# Side-chain swaps in a minibinder against an Asgard ferredoxin

The target was a 4Fe-4S ferredoxin from the Asgard group.

Target sequence: MAFDKNRVNSAILECNVGDKRFQQTRRLLLYGTCLPDRYPEIFEKFSEGRTPIHACLEDLHMDHVGYKLANIIKYSKIEEMTILTIDGSPHCYQLHVLGQDIKRHFAPEVEISHHIIEKGKLYEISYQTITVARHLHRVQKLLEKKGS

Starting minibinder: GGYYAEQLRQYTRDLINDLFDKHDEDDEDVDEAVMRLMDILEYIEEYGPSMSEAEIRAKRRAARRIYQAAQ

Computed backbone of the complex, before any changes:
């Protein structure tokens, strides 16, 4: 199998915060590291018009990822961040939590959207859902049921 | 009371995650329990900084009973 140099160059802790790719789009795609291998078509669609960076919090320390992400956002003046992961994994859930921590405490001006894939299907997930539990699609269905 | 309210929040989240880990998606009793646990989370979001220790203990007991009834 051929090694994908773009995946290595998109690893968040190996990125230069001032990489021109961030400034060319000003839109981030933060995704779980394994996602392109599992769902290449969804990944390609989300990558259009965005600069992709990946993390896996099973392997990386959340503090290091958070600090680097905050600096990318501020240095490259990011306007929008889309977070895309698989549903149910504690480590992927923590990426969504990290995005909300960044929004709340560091960059409230950034538009952040959250998306998950459960059993091959794509869902957009609300901030309220992220505050409840890591099984995001199930949580969101129950929140919608309560609110309707 | 804010420190103990945050502990209650995490405890309640842990119960929800455990219910989802142990039970199938189509279990109406589990769904009802989770929605009641979500009510506790909403209460903490609204009133957490002002919750007394007695109220926190009462909510913790309620969360445990809701969880146990769904087992």
């Amino acid at each position: 199998m051929a090694f994908d140099k773009n995946r290595v160059n998109s690893a968040i802790l190996e990125c230069n915060v001032g990489d021109k790719r961030f400034q060319q789009t000003r839109r981030l795609l933060l995704y779980g590291t394994c996602l392109p291998d599992r769902y290449p078509e969804i990944f390609e669609k989300f990558s259009e018009g965005r600069t992709p960076i990946h993390a896996c919090l099973e392997d990386l320390h959340m503090d290091h990822v958070g600090y680097k992400l905050a600096n990318i956002i501020k240095y490259s003046k990011i306007e929008e961040m889309t977070i895309l992961t698989i549903d149910g994994s504690p480590h992927c859930y923590q990426l969504h939590v990290l995005g909300q921590d960044i929004k709340r405490h560091f960059a409230p001006e950034v538009e952040i959207s959250h998306h998950i894939i459960e059993k091959g299907k794509l869902y957009e997930i609300s901030y309220q859902t992220i505050t409840v539990a890591r099984h995001l699609h199930r949580v969101q269905k129950l929140l919608e049921k309560k609110g309707s | 009371g804010g420190y103990y309210a945050e502990q209650l929040r995490q405890y309640t989240r842990d119960l929800i995650n455990d219910l989802f880990d142990k039970h199938d998606e189509d279990d109406e009793d589990v769904d009802e329990a989770v929605m009641r646990l979500m009510d506790i989370l909403e209460y903490i979001e609204e009133y957490g900084p002002s919750m007394s220790e007695a109220e926190i203990r009462a909510k913790r007991r309620a969360a445990r009973r809701i969880y146990q009834a769904a087992q």

All structures and outcomes here were computed from predicted complexes, and none was measured.

## Phe20Gln

The predicted effect of Phe20Gln on binding was strongly negative relative to the template, the best design so far and at this point the starting one. Phe20, on the binder's first helix, had lain against the target's His135, Arg138, Val139 and Leu142. The glutamine candidate could not be placed reliably, probably because a polar amide suits that partly greasy patch poorly.

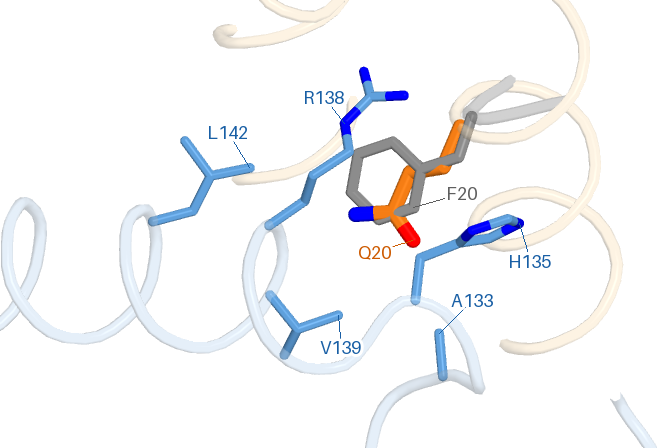
Phe20Gln laid onto the earlier pose near target His135, Arg138, Val139 and Leu142, with the old side chain gray, the new orange and target residues blue. Here and below, any dashes link polar atoms that lie close in one sampled model; some don't hold up in repeat predictions, and the text doesn't count them.

## Asn17Leu and Glu42Asp

The binder with Asn17Leu and Glu42Asp was predicted to fall far short of the template, and its position was uncertain. Asn17 had touched target Ala133 and hydrogen-bonded to the backbone of Arg134, a bond leucine's side chain cannot make. Glu42, on the second helix, had paired with target Lys146. Either swap could have been responsible.

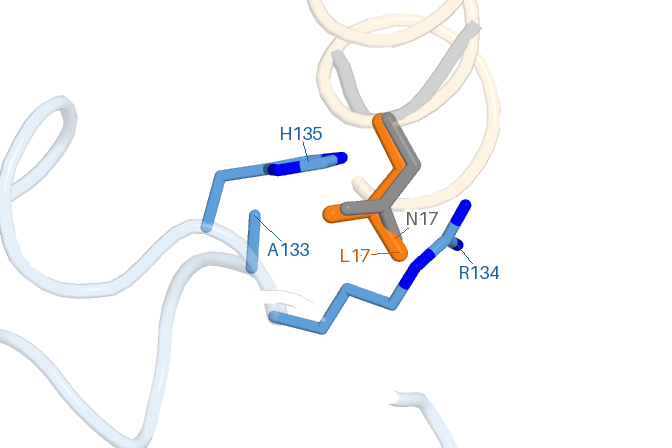
Asn17Leu laid onto the earlier pose beside target Ala133, Arg134 and His135.

## Leu41Arg and Glu42Asp

Carrying Leu41Arg and Glu42Asp, the binder was expected to bind much like the template, which stayed in place. Arg41 kept leucine's contact with target Val132 and added a hydrogen bond to the Thr131 backbone, while Asp42 still reached Lys146. Elsewhere, binder Arg13 gained contact with target Ala133 and binder Phe20 lost Val139. The tolerance of Asp42 here cast suspicion on Asn17Leu in the previous candidate.

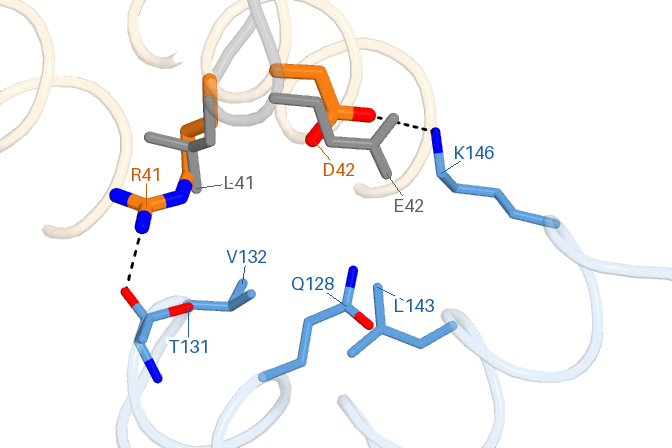
Leu41Arg and Glu42Asp with target Thr131, Val132 and Lys146.

## Asp21Asn

Asp21Asn weakened predicted affinity. Asp21, on the first helix, had formed a salt bridge with target Arg134 and a hydrogen bond to His135. Asparagine has nearly the same shape without the charge, and it yielded no dependable pose, suggesting that the charge mattered.

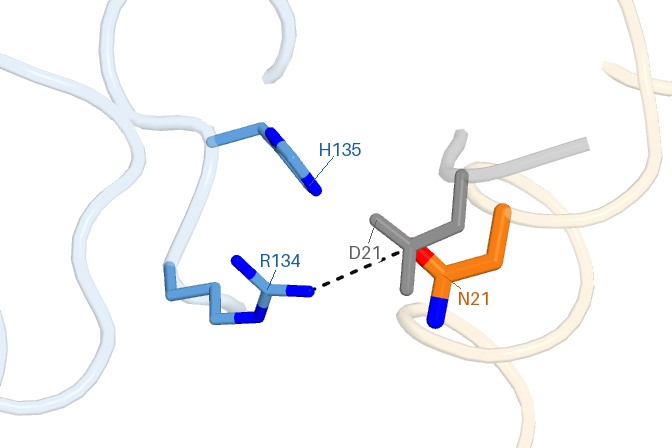
Asp21Asn beside target Arg134 and His135.

## Asp21Gln

Set against the template, the Asp21Gln candidate showed inferior modelled binding. The longer amide only grazed target Arg134, and both the salt bridge and the bond to His135 were gone. Extra reach apparently could not replace the negative charge.

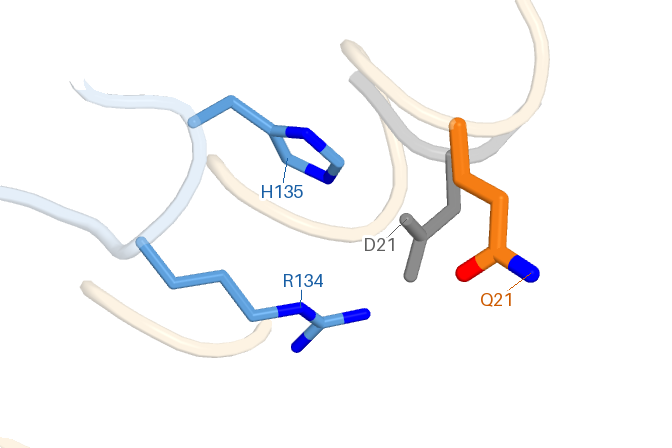
Asp21Gln with target Arg134 and His135.

## Leu41Glu

Carrying Leu41Glu, the binder was probably weaker than the template, according to the prediction. Glu41 still touched target Val132, so the contacts did not explain the decline. Possibly a carboxylate is costly beside valine and, unlike arginine, cannot compensate by donating a hydrogen bond.

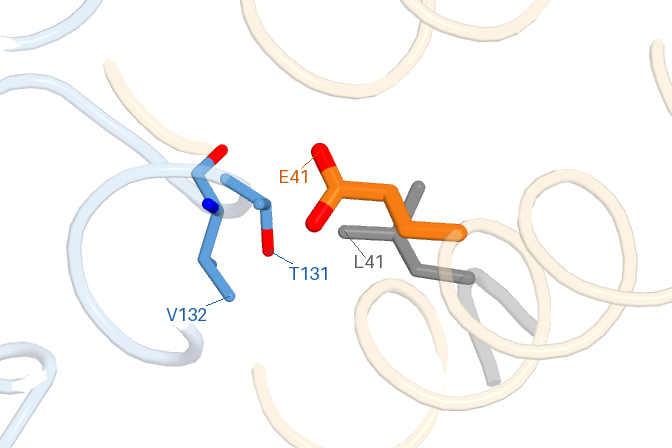
Leu41Glu near target Thr131 and Val132.

## Arg13Val and Met38Phe

Together, Arg13Val and Met38Phe had a large negative effect on computed binding, leaving no trustworthy pose. Arg13, on the first helix, had hydrogen-bonded to the backbone of target Thr131, which valine's side chain cannot do. Met38, on the second, had nestled among target Val132, Val139, Leu142, Leu143 and Lys146, where a rigid ring might fit badly. Their separate costs were unknown.

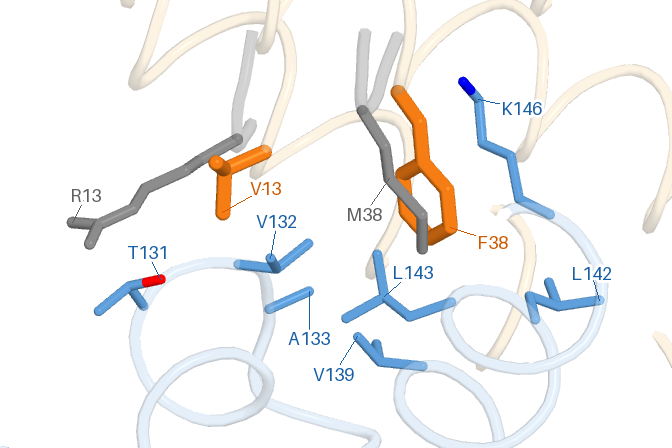
Arg13Val and Met38Phe among target Thr131, Val132, Val139, Leu142 and Leu143.

## Met35Glu and Met38Tyr

The binder with Met35Glu and Met38Tyr badly underperformed the template in the prediction and found no settled position. Met35 had rested on target Leu142, Lys145 and Lys146. Glutamate might complement the lysines, but it sacrifices nonpolar surface, while tyrosine brings bulk and a hydroxyl to Met38's hydrophobic site. Either could have hurt.

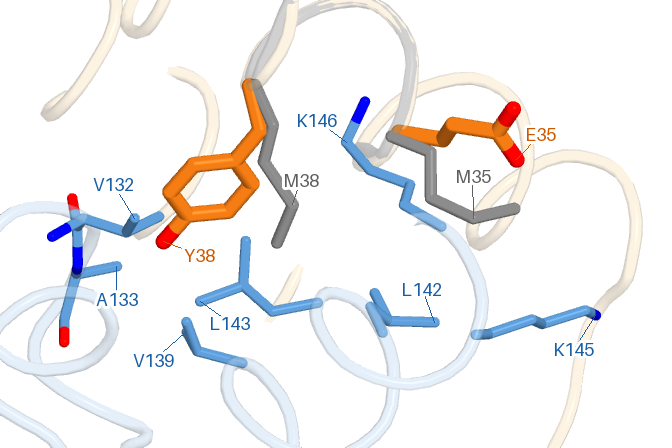
Met35Glu and Met38Tyr laid onto the earlier pose near target Val139, Leu142, Lys145 and Lys146.

## Phe20His

Carrying Phe20His, the binder was predicted to bind far worse than the template. Histidine kept a ring where phenylalanine had met target His135, Arg138, Val139 and Leu142, yet the complex became uncertain. As with glutamine, polarity seemed the likely problem.

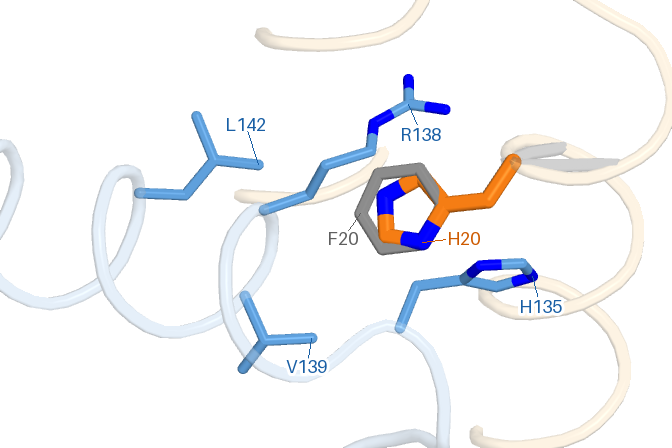
Phe20His laid onto the earlier pose by target His135, Arg138, Val139 and Leu142.

## Asp21Phe

Asp21Phe sharply reduced expected affinity, and no convincing arrangement emerged. Phenylalanine could reproduce neither aspartate's salt bridge to target Arg134 nor its bond to His135. Its added bulk may explain why it fared worse than the amides.

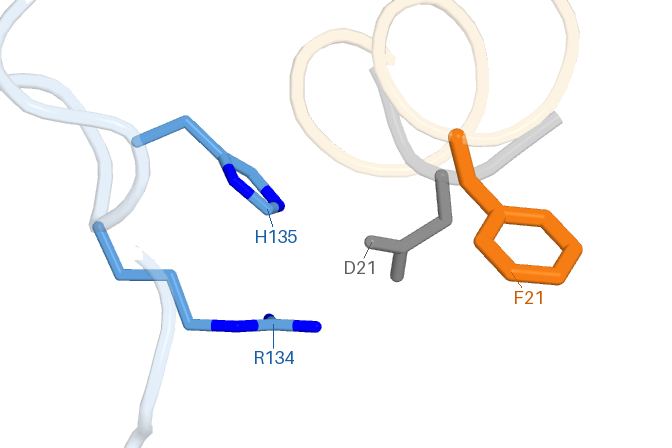
Asp21Phe next to target Arg134 and His135.

## Phe20Leu and Val34Ile

Compared with the template, the candidate with Phe20Leu and Val34Ile had superior predicted binding, and it became the new template. Leu20 retained target His135 and Arg138 but gave up Val139 and Leu142. Ile34, on the second helix, touched Leu142 as valine had. Binder Ile16 gained target Val132, while binder Glu25 lost its salt bridge to Lys119. The helices may have seated more comfortably, though neither swap could be credited alone.

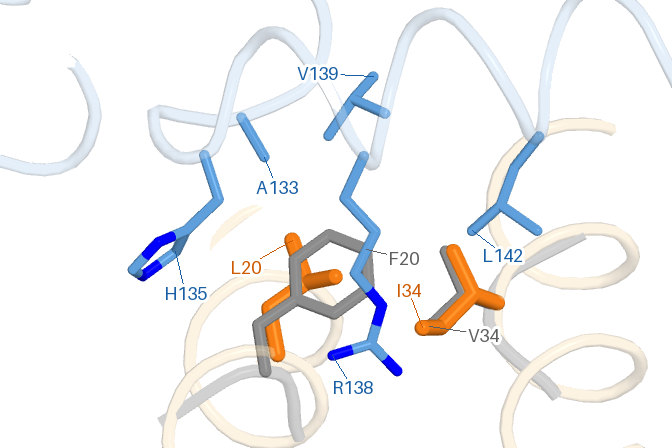
Phe20Leu and Val34Ile with target His135, Arg138, Val139 and Leu142.

## Arg13Gln and Asp31Asn

With Arg13Gln and Asp31Asn, the binder was likely much weaker than the template, as modelled. In that template, Arg13 hydrogen-bonded to target Tyr93 and the backbone of Thr131 and Val132, while Asp31 paired with target Arg138 and touched Leu142. Neither amide held a lasting contact. The binder shifted, and its Asp24 lost a backbone hydrogen bond to Arg138.

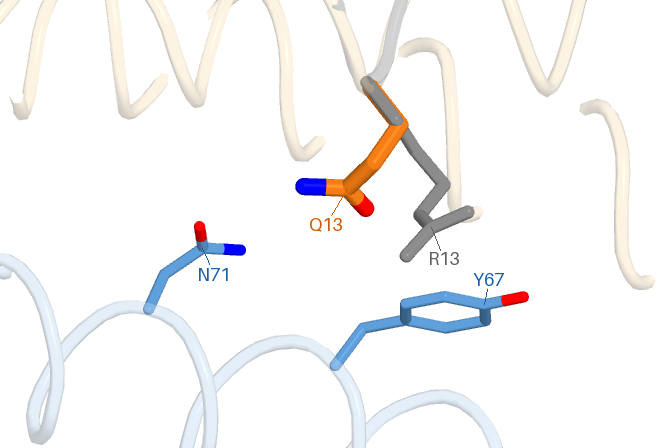
Arg13Gln near target Tyr67 and Asn71, with the old binder laid onto the new pose.

## Arg13Gln

On its own, Arg13Gln had a strongly negative effect on predicted binding and left the placement unresolved. This swap was therefore enough for a large loss without Asp31Asn. Glutamine presumably lacked the reach and the hydrogen-bond donors to span target Tyr93, Thr131 and Val132.

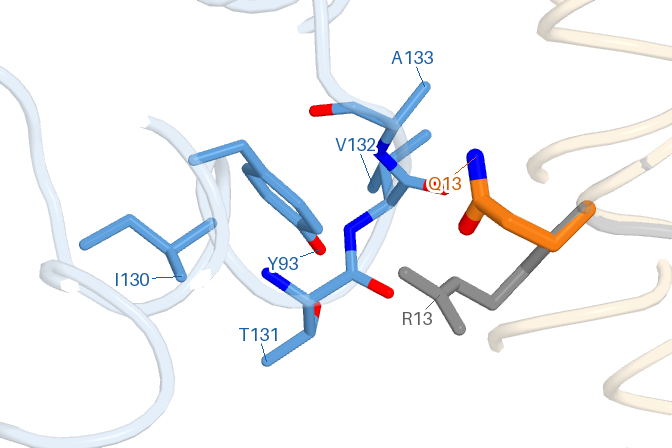
Arg13Gln laid onto the earlier pose beside target Tyr93, Thr131 and Val132.

## Glu25Asp and Met38Ile

The binder with Glu25Asp and Met38Ile roughly matched the template in computed binding and was not carried forward. Asp25, in the loop between the first and second helices, preserved the contact with target Arg138 and the salt bridge to Lys141. Ile38 kept target Val132, Leu143 and Lys146 but lost Val139 and Leu142. Retaining the charge and the aliphatic character apparently sufficed.

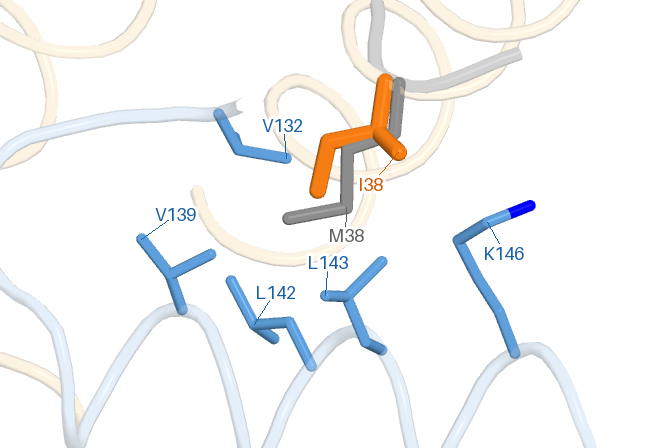
Met38Ile among target Val132, Val139, Leu142, Leu143 and Lys146.

## Ile16Thr and Leu20Met

Carrying Ile16Thr and Leu20Met, the binder was expected to bind much worse than the template, and its pose was unreliable. Ile16, on the first helix, had covered target Val132 and Ala133, and threonine put a hydroxyl against that nonpolar surface. Methionine kept position 20 hydrophobic beside target His135 and Arg138. This candidate alone could not separate the effects.

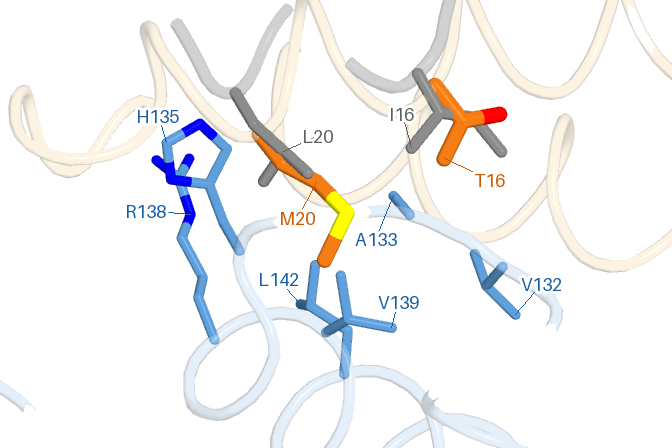
Ile16Thr and Leu20Met laid onto the earlier pose near target Val132, Ala133, His135 and Arg138.

## Leu20Met

Leu20Met alone improved predicted affinity and was taken into the template. Met20 kept target His135 and Arg138, recovered Val139 and made a backbone hydrogen bond to Arg138, although binder Asp31 lost its salt bridge to that arginine. A flexible nonpolar chain seemed to follow this surface better. The result also implicated Ile16Thr in the preceding loss.

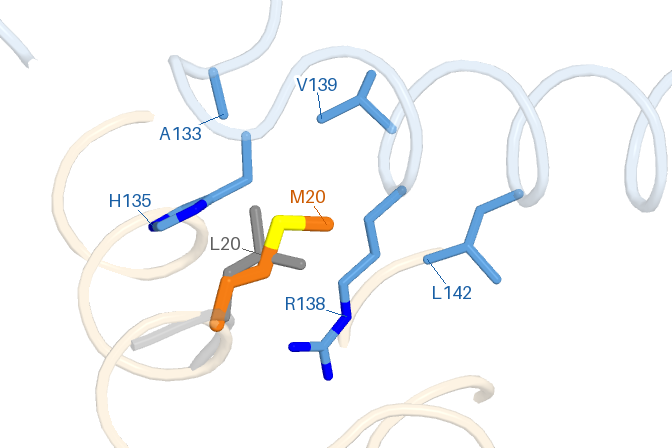
Leu20Met with target His135, Arg138 and Val139.

## Glu25His and Leu41Val

Against the template, the Glu25His and Leu41Val candidate was far inferior in modelled binding, with no clear docking position. Glu25 had sat near the like-charged target Glu118, but it also touched Arg138 and paired with Lys141, a salt bridge histidine cannot make. Valine at 41 may have been too short to reach target Val132. Neither swap was tested alone.

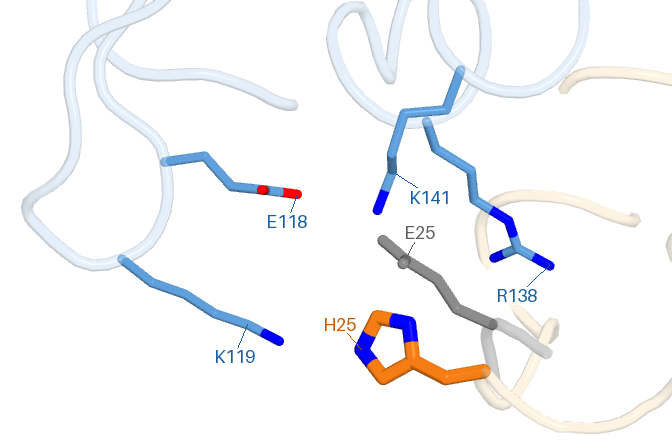
Glu25His laid onto the earlier pose near target Glu118, Arg138 and Lys141.

## Glu46Lys and Ala58Arg

Carrying Glu46Lys and Ala58Arg, the binder was probably stronger than the template by prediction, and both swaps were kept. Position 46 lay on the second helix and 58 on the third, and neither had a persistent target contact before or after. The contacts offered no explanation, though an effect on the binder's own fold was conceivable.

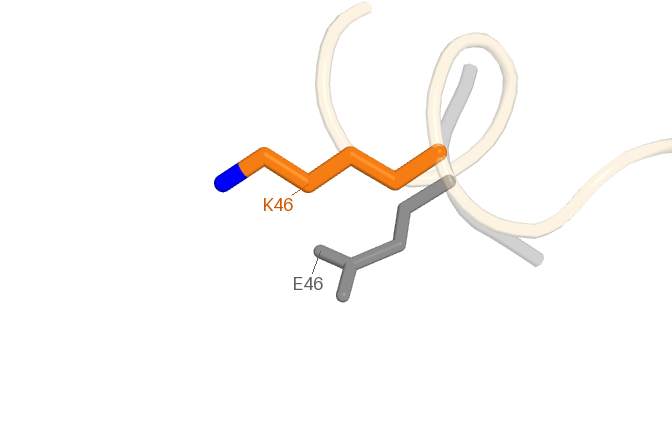
Glu46Lys, with no target residue close enough to be drawn.

## Arg9Lys and Arg13Gln

The computed effect of Arg9Lys with Arg13Gln on binding was heavily negative, and the pose was again uncertain. Arg9, on the first helix, had only brushed target Thr131. Losing Arg13's bonds to target Tyr93, Thr131 and Val132 was the likelier cause, given the earlier result for Arg13Gln alone.

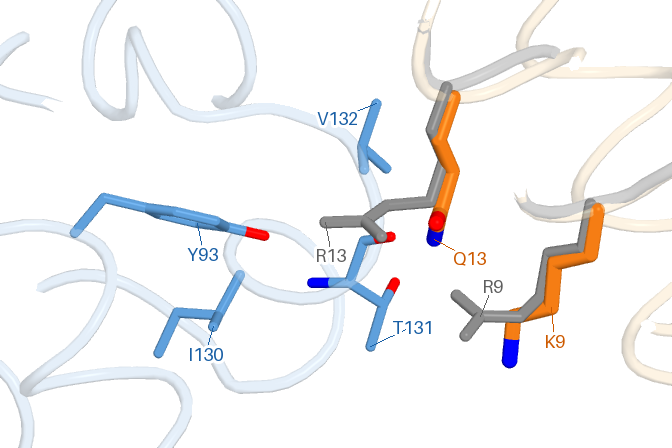
Arg9Lys and Arg13Gln laid onto the earlier pose by target Tyr93, Thr131 and Val132.

## The final design

The best design carried Phe20Met, Val34Ile, Glu46Lys and Ala58Arg. It was predicted to bind far better than the starting binder, with a confidently modelled interface.

Final sequence: GGYYAEQLRQYTRDLINDLMDKHDEDDEDVDEAIMRLMDILEYIEKYGPSMSEAEIRRKRRAARRIYQAAQ

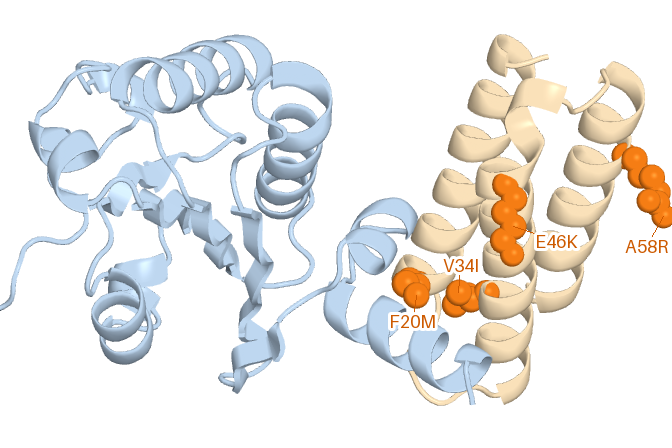
The whole final complex, with the target pale blue, the binder pale orange and side chains that differ from the start as orange spheres.

## What this target wants

On the binder's first helix, the predictions favored Arg13 for bonding to target Tyr93 and the Thr131 and Val132 backbone, and Asp21 for pairing with Arg134. Position 20 did best with methionine against target His135, Arg138 and Val139. Less directly, they supported hydrophobic Ile16 and hydrogen-bonding Asn17.

On the second helix, they favored nonpolar side chains at 34, 35 and 38 over the target surface around Leu142, with methionine or isoleucine at 38. Position 41 accepted leucine or arginine. Acids at binder positions 25, 39 and 42 met target Lys141 and Lys146, though their necessity was never isolated. Lys46 and Arg58 helped as a pair, for unknown reasons.

The predictions argued against glutamine at 13, polar residues at 16 or 20, uncharged replacements at 21 and glutamate at 41. Aromatic rings at 38 were also suspect, but they were only tried alongside other swaps.